# Fitting a minibinder to MutT

The starting design was a minibinder of 69 residues, with two strands followed by a helix, and it had no well-defined place on its target, the bacterial protein MutT. Nothing here was measured: the structures are predictions, and every judgment about binding was drawn from them.

Target sequence: MLRRIDLEEPKIYAAGILLFSLEPKLRFLLLRHRTRWDLPKGHMEHSESLKECAFREFYEETGIYPDLIRLIDGFQYQTQYYTKTRKFQSKPILKELNIFLGLIDHTPDVKLTEHSHFEWIEWAPPHKIQFETIDPLLAEVEKFWKSYI

Starting binder: QLDLSSGNWRTLYLPIQVRTRDSGGIYVVRTYVVKFEYDADEITEEELAEELEEELEEVIEEILERLRR

Structure prediction before any mutation:
């Protein structure tokens, strides 16, 4: 017997930016935390929008000023997942991550805070960098850009 | 009524991805996660697949309704 649990509303919202640098070549920024690649992102604070959160977290993690970054209005990537906590064996909670696509004219300096290192990766799809979290996002970006042609 | 006190209950998380392009040309990719529970001692793989297929139709309609809000 199969039982469906009704669709839940997320308890936590997060936002981040996949940033592309146009010159000298089209490249995108990934950050390294321990053994995994990640995007600059974080949890939404009270009274801020998802875009405000994405810019705030991006600056905090990279030192790249928000006024240098242009968001592409035609793209949004939203993903939901359940997360567990170790401390109290808590019931998994639903989290939603929103990724915006950003552009910057020239590759800036990156000033890391909590990540171990960073890499500007040349855009050459299909990418096989990290199956669970990065590769699906990059595949959708490729589809989006092909639809412009 | 379900009797959840018996059997070997398992949880299945099913991601459902929806791609939309609205009249303004905005490309949005959304992934929802649907949670199912089932009694592994009371259902075969064939029966589970059949019940999932039926439930997916209802889940898709619910997701579409949320998108219209």
């Amino acid at each position: 017997m199969l039982r469906r649990i009704d669709l839940e509303e997320p308890k936590i919202y997060a936002a981040g930016i996949l940033l592309f640098s146009l010159e000298p070549k089209l490249r995108f920024l990934l950050l390294r935390h321990r053994t995994r690649w990640d995007l600059p992102k974080g949890h939404m604070e009270h009274s801020e929008s998802l875009k405000e959160c994405a810019f705030r977290e991006f600056y905090e993690e990279t030192g790249i000023y928000p006024d240098l970054i242009r968001l592409i209005d035609g793209f949004q990537y939203q993903t939901q997942y359940y997360t567990k906590t170790r401390k109290f064996q808590s019931k998994p909670i639903l989290k939603e991550l929103n990724i915006f696509l950003g552009l910057i004219d020239h590759t800036p300096d990156v000033k890391l805070t909590e990540h171990s290192h960073f890499e500007w990766i040349e855009w050459a799809p299909p990418h096989k960098i990290q199956f669970e979290t990065i590769d699906p996002l990059l595949a959708e970006v490729e589809k989006f850009w092909k639809s412009y042609i | 009524q379900l009797d959840l006190s018996s059997g070997n209950w398992r949880t299945l998380y099913l991601p459902i991805q929806v791609r939309t392009r609205d009249s303004g040309g905005i490309y949005v990719v959304r992934t929802y996660v649907v949670k199912f529970e089932y009694d592994a001692d009371e259902i075969t793989e064939e029966e589970l697949a059949e019940e999932l297929e039926e439930e997916l139709e209802e889940v898709i309609e619910e997701i579409l309704e949320r998108l219209r809000r």

Each variant was made from the best design so far, called the parent, and compared with it. All mutations are in the binder.

## The binder's strands and helix

The first variant combined R19E in the first strand with V29S and T31M in the second. With the parent unplaced, none of these residues had known partners. It underperformed in silico and found no reliable pose either.

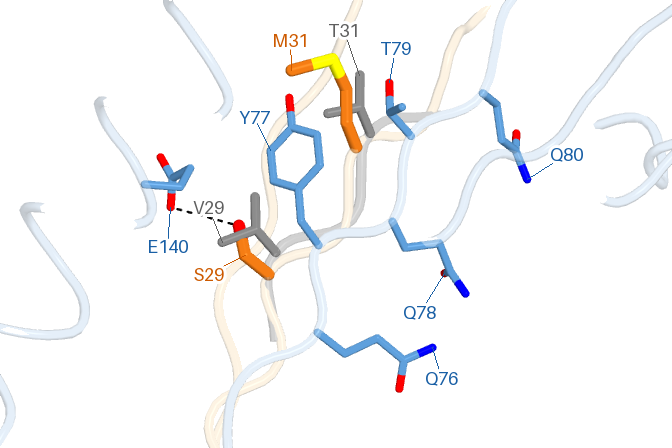
Binder mutations V29S and T31M beside target Q76 to Q80 and E140, with old side chains in gray, new ones in orange and target residues in blue. Dashes in these pictures mark polar contacts in a single prediction; some don't hold up in repeat predictions, and the text doesn't count them.

Next came Y27L and F36I in the second strand, plus E62I in the helix, again with no established contacts. This variant also underperformed. Two aromatic rings and a charge were gone, but no dependable structure showed which loss mattered.

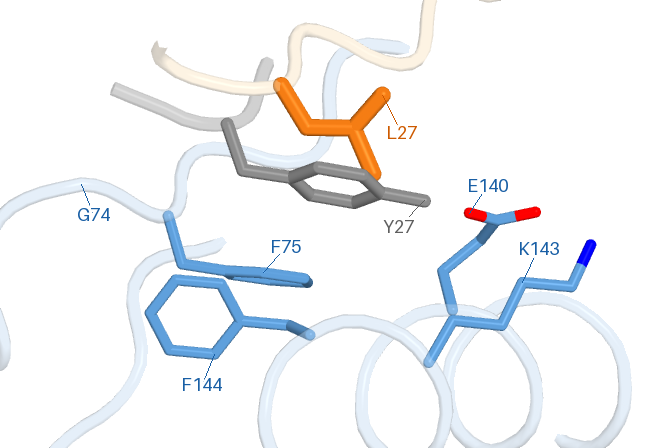
Y27L with target G74, F75, E140, K143 and F144.

Y27V, R30L and V34M put aliphatic side chains at three second-strand positions. The parent outperformed this combination in silico, and the placement stayed uncertain.

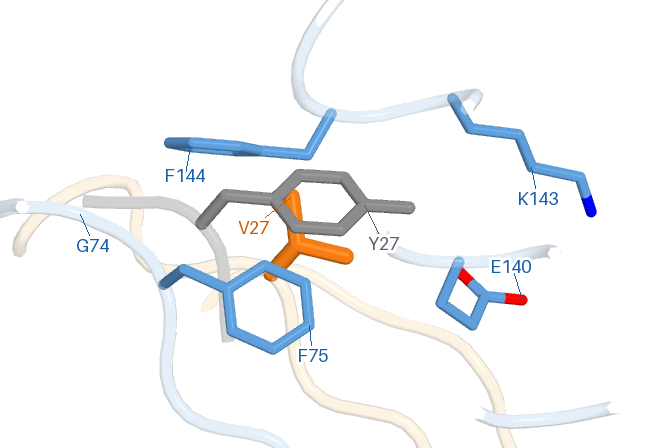
Y27V near target G74, F75, E140, K143 and F144.

Another variant paired I26L and R30Y in that strand with L52Y in the helix. It underperformed, leaving no trustworthy contacts to explain why.

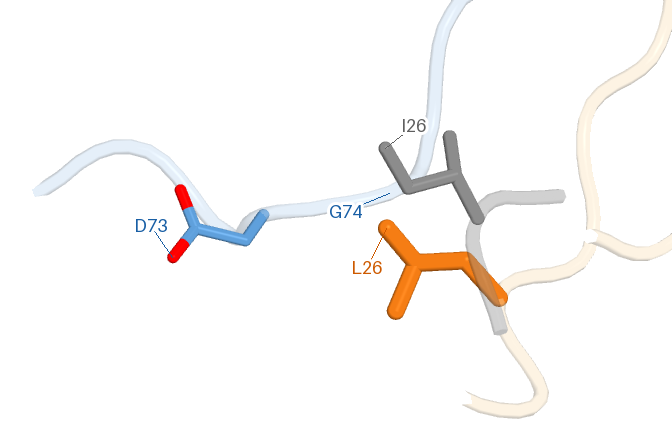
I26L beside target D73 and G74.

L48R swapped a hydrophobic helix residue, without a known partner, for a charged one. It performed on a par with the parent, remained unplaced and was not kept.

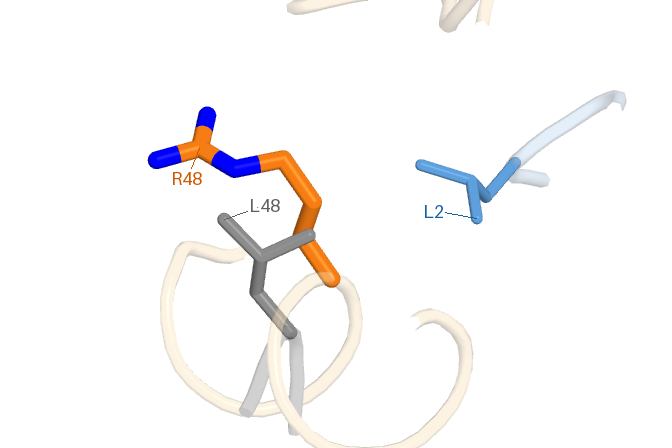
L48R with the target's L2.

I26K and K35F in the second strand came with E58K, a charge reversal in the helix. Together they underperformed in silico, and the binder still had no clear position.

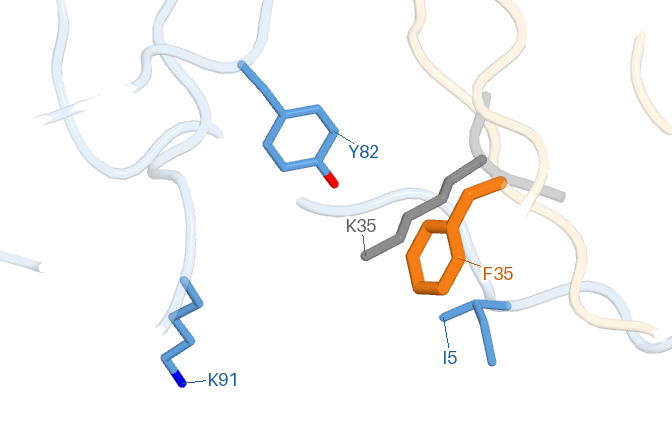
K35F near target I5, Y82 and K91.

I26V removed a single carbon from an isoleucine with no assigned contacts. The variant outperformed the starting design in silico and became the parent. The binder now had a credible pose, with V26 against the target's G74 and its neighbor Y27 pairing with the target's backbone. Valine keeps the branching that suits a strand, and its smaller size may let the backbones approach, though this one contact hardly explains the whole change.

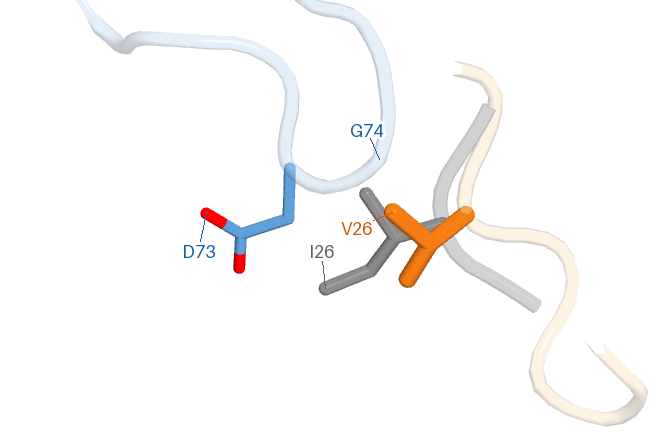
I26V beside target D73 and G74.

## Along the second strand, from the target's G74 to its N-terminal loop

Y27F, F36W and E51R were then tried together. Binder Y27 had made backbone hydrogen bonds with target G74 and Q76, rested against F75 and F144, and hydrogen-bonded to E140. Binder F36 had lain against target L2 and R4, while binder E51 touched that same L2 and hydrogen-bonded to its backbone. The variant underperformed, and the pose became uncertain again. The missing hydroxyl, the bulkier ring or the reversed charge could each have been responsible.

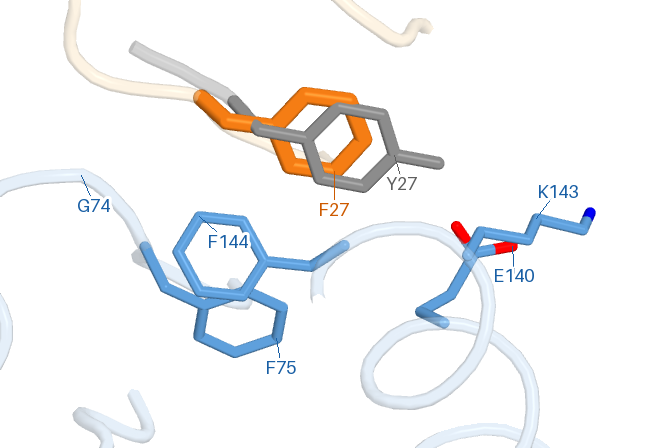
Y27F among target G74, F75, E140, K143 and F144.

E37A shortened a residue whose backbone had paired with the target's R3. In silico it underperformed, with no reliable pose remaining. Alanine can make the same backbone bonds, so the cause may have been the loss of a negative charge near the target's arginines, or alanine's weaker preference for strands.

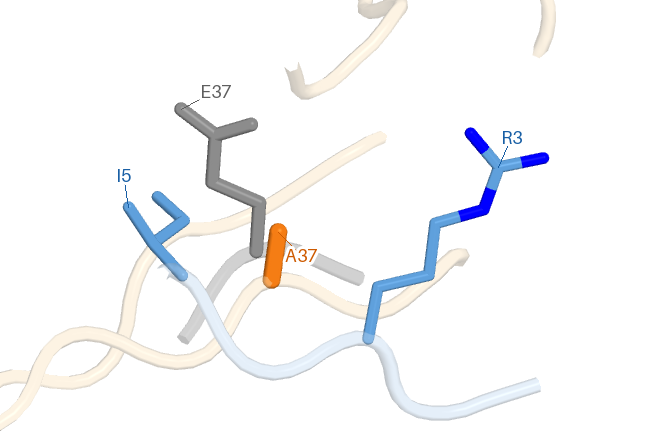
E37A with target R3 and I5.

K35A trimmed a lysine that had paired with the backbone of target I5 and leaned on I5 and Y82. The parent outperformed it, and the placement was lost. The lysine's long carbon chain may have supplied packing that this particular parent could not spare.

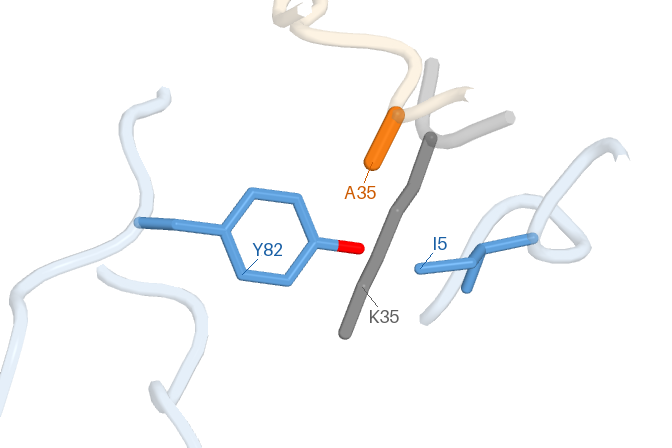
K35A next to target I5 and Y82.

R30H replaced an arginine that had lain against the target's Q78. This variant underperformed too and had no dependable pose. Histidine is shorter and mostly uncharged, so reach or charge may have been missed.

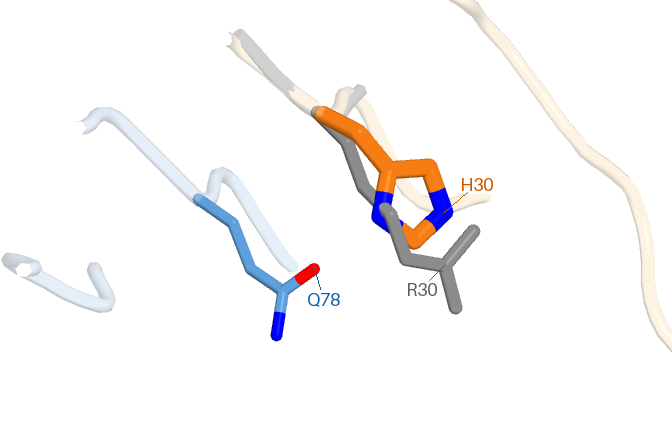
R30H beside the target's Q78.

The next variant carried W9F, Y27S and E58D. Binder W9 had touched target R3, binder Y27 had sat against target F75 and F144, and binder E58 had formed a salt bridge with target R4. The set underperformed in silico and could not be placed. All three side chains had shrunk, which may have thinned contacts at both ends of the interface.

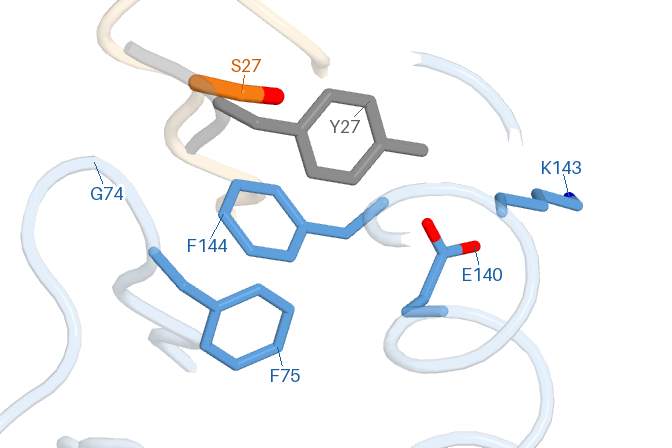
Y27S with target G74, F75, E140, K143 and F144.

R30Q offered a neutral, flexible replacement for the arginine lying on target Q78. It underperformed, and the pose again gave way. Since neither glutamine nor histidine could stand in, the position probably needed arginine's length, its charge or both.

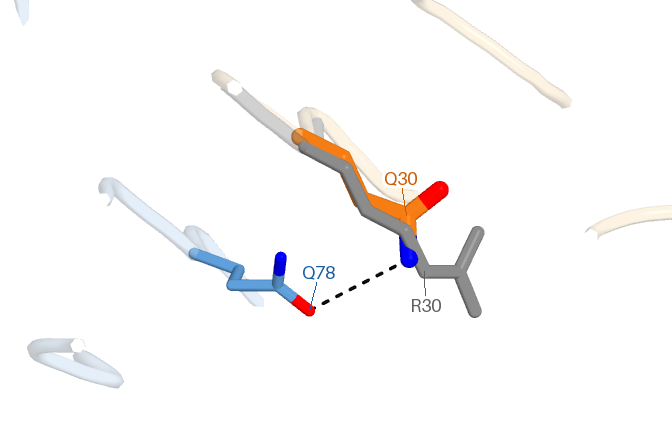
R30Q beside the target's Q78.

## Around the target's E140, R4 and Q80

Q17R changed a first-strand residue that had only grazed the target's E140. The variant matched the parent in silico and was not carried forward. The arginine brushed target Y77, P136 and E140 without forming a salt bridge, which may be why it added little. Elsewhere, binder E37 gained a salt bridge with target R3, to no overall benefit.

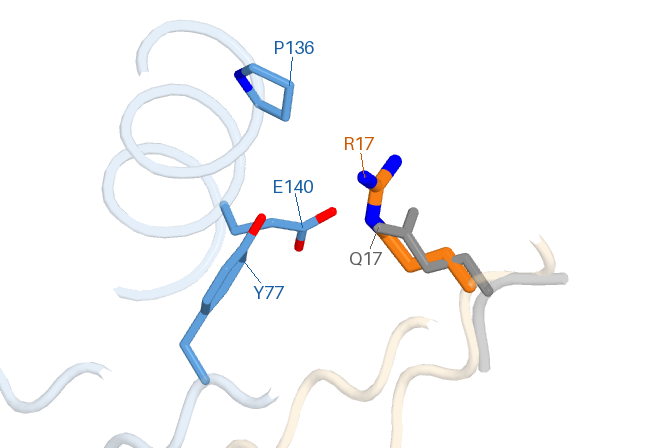
Q17R near target Y77, P136 and E140.

Y13F, R30Q and E62D came as a set. Binder Y13 had rested on target Y82, and binder R30 on target Q78. Binder E62 had formed a salt bridge with target R4 and touched L7. The variant underperformed in silico and lost its pose. R30Q had already done that alone, so little can be said about the other two.

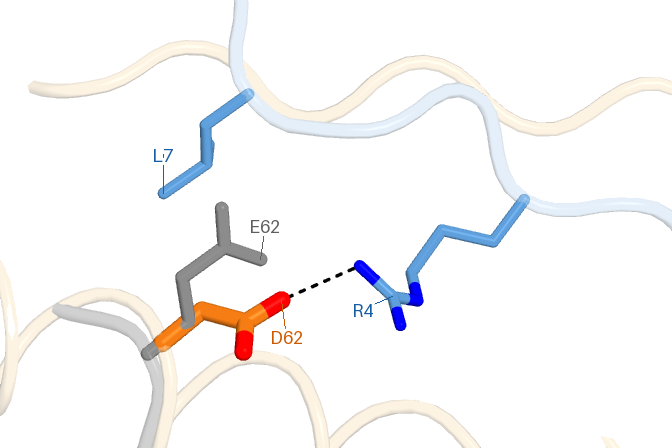
E62D with target R4 and L7.

L2F, Y32E and E53A followed. Binder L2, in a loop, and E53, in the helix, had no lasting target contacts, while binder Y32 had skimmed target Q78 and Q80. This variant outperformed the parent in silico by a wide margin, and all three mutations were kept.

The new E32 packed against target Q80, while binder F2 and A53 still made no steady contact. Binder V26 extended its contacts to target F75 and Q76, and binder Y27 reached target K143, although binder E55 and E58 lost their salt bridges with target R4. A slimmer, polar residue may fit better beside the glutamine, but the other two mutations could have helped through the binder's own fold. No variant separated these effects.

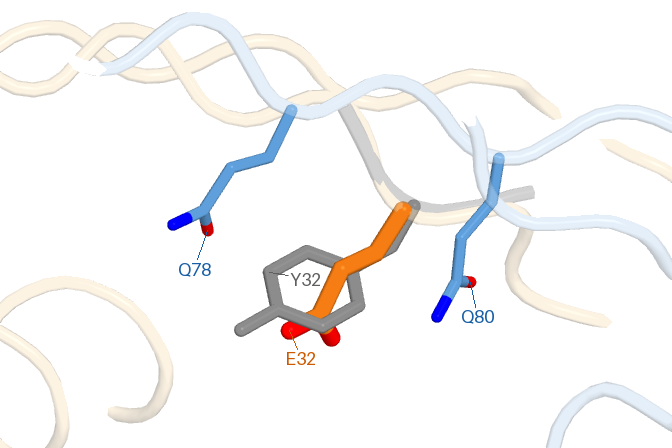
Y32E beside target Q78 and Q80.

Another variant combined R19A, V33I and K35A. Binder R19 had formed a salt bridge with target E140, while sitting close to the like-charged K143. Binder V33 had touched target L7, Q80 and Y82, with a backbone hydrogen bond to Q80. In this parent, binder K35 paired with target I5 and lay against I5 and L7. The variant outperformed the parent in silico, and its mutations were retained.

I33 kept the valine's contacts and added target Y81 and L94, suggesting that the extra carbon filled spare hydrophobic space. A19 only grazed target E140, giving up the salt bridge but also the likely repulsion from K143, and binder Q17 now hydrogen-bonded to E140. Binder F36 gained a contact with target R3, while binder Y27, V34 and L48 lost theirs with target K143, R4 and L2, respectively.

A35 preserved the lysine's contacts. K35A had underperformed alone in an earlier parent, so its effect probably depended on its surroundings, and it may simply have been tolerated here.

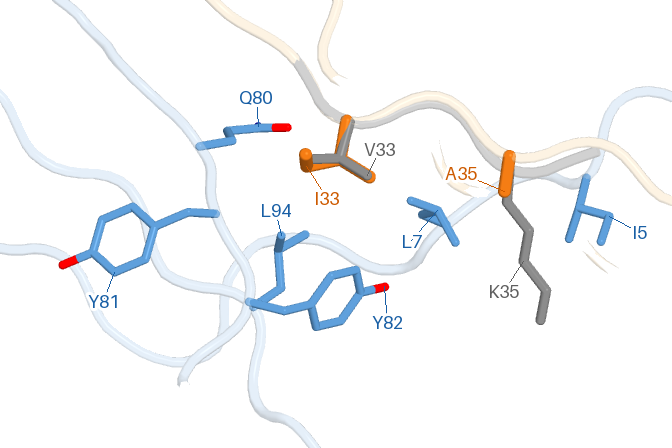
V33I and K35A with target I5, L7, Q80, Y81, Y82 and L94.

## The assembled interface

That variant was the best overall. It carried L2F, R19A, I26V, Y32E, V33I, K35A and E53A, far outperformed the starting design in silico, and had a confidently predicted interface.

Final binder: QFDLSSGNWRTLYLPIQVATRDSGGVYVVRTEIVAFEYDADEITEEELAEELAEELEEVIEEILERLRR

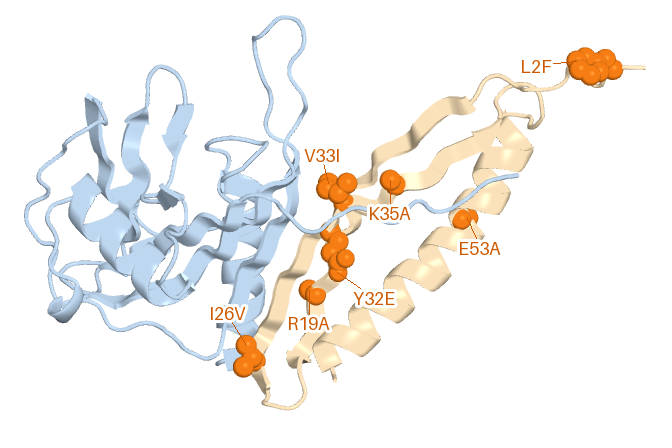
The final complex, with the target in pale blue, the binder in pale orange and side chains that differ from the start as orange spheres.

The predictions favor a binder that offers MutT a long strand for backbone pairing. Binder Y27, V29 and T31 ran along the target from G74 to Q80, and binder A35 and E37 paired with target I5 and R3.

On that strand, they favor a compact valine at 26 and a long, positive arginine at 30, which ended up hydrogen-bonded to target Q78 and salt-bridged to E96. Those preferences have support from single mutations, as does glutamate over alanine at 37. Evidence from combinations points to tyrosine at 27, with its ring against target F75 and F144 and a hydrogen bond to E140, to glutamate at 32, and to isoleucine at 33 in the patch around target L7, Y82 and L94.

Around the edges, the model used polar side chains at binder 17 and 21 for target E140 and S147, aromatic ones at 36 and 38 for target L2, and a glutamate at 62 for target R4.

The predictions argue against shortening binder R30 or E37 and, less directly, against replacing Y27. They also caution against counting on salt bridges alone, since some disappeared as predicted binding improved, and against assuming that a mutation such as K35A will behave alike in every parent.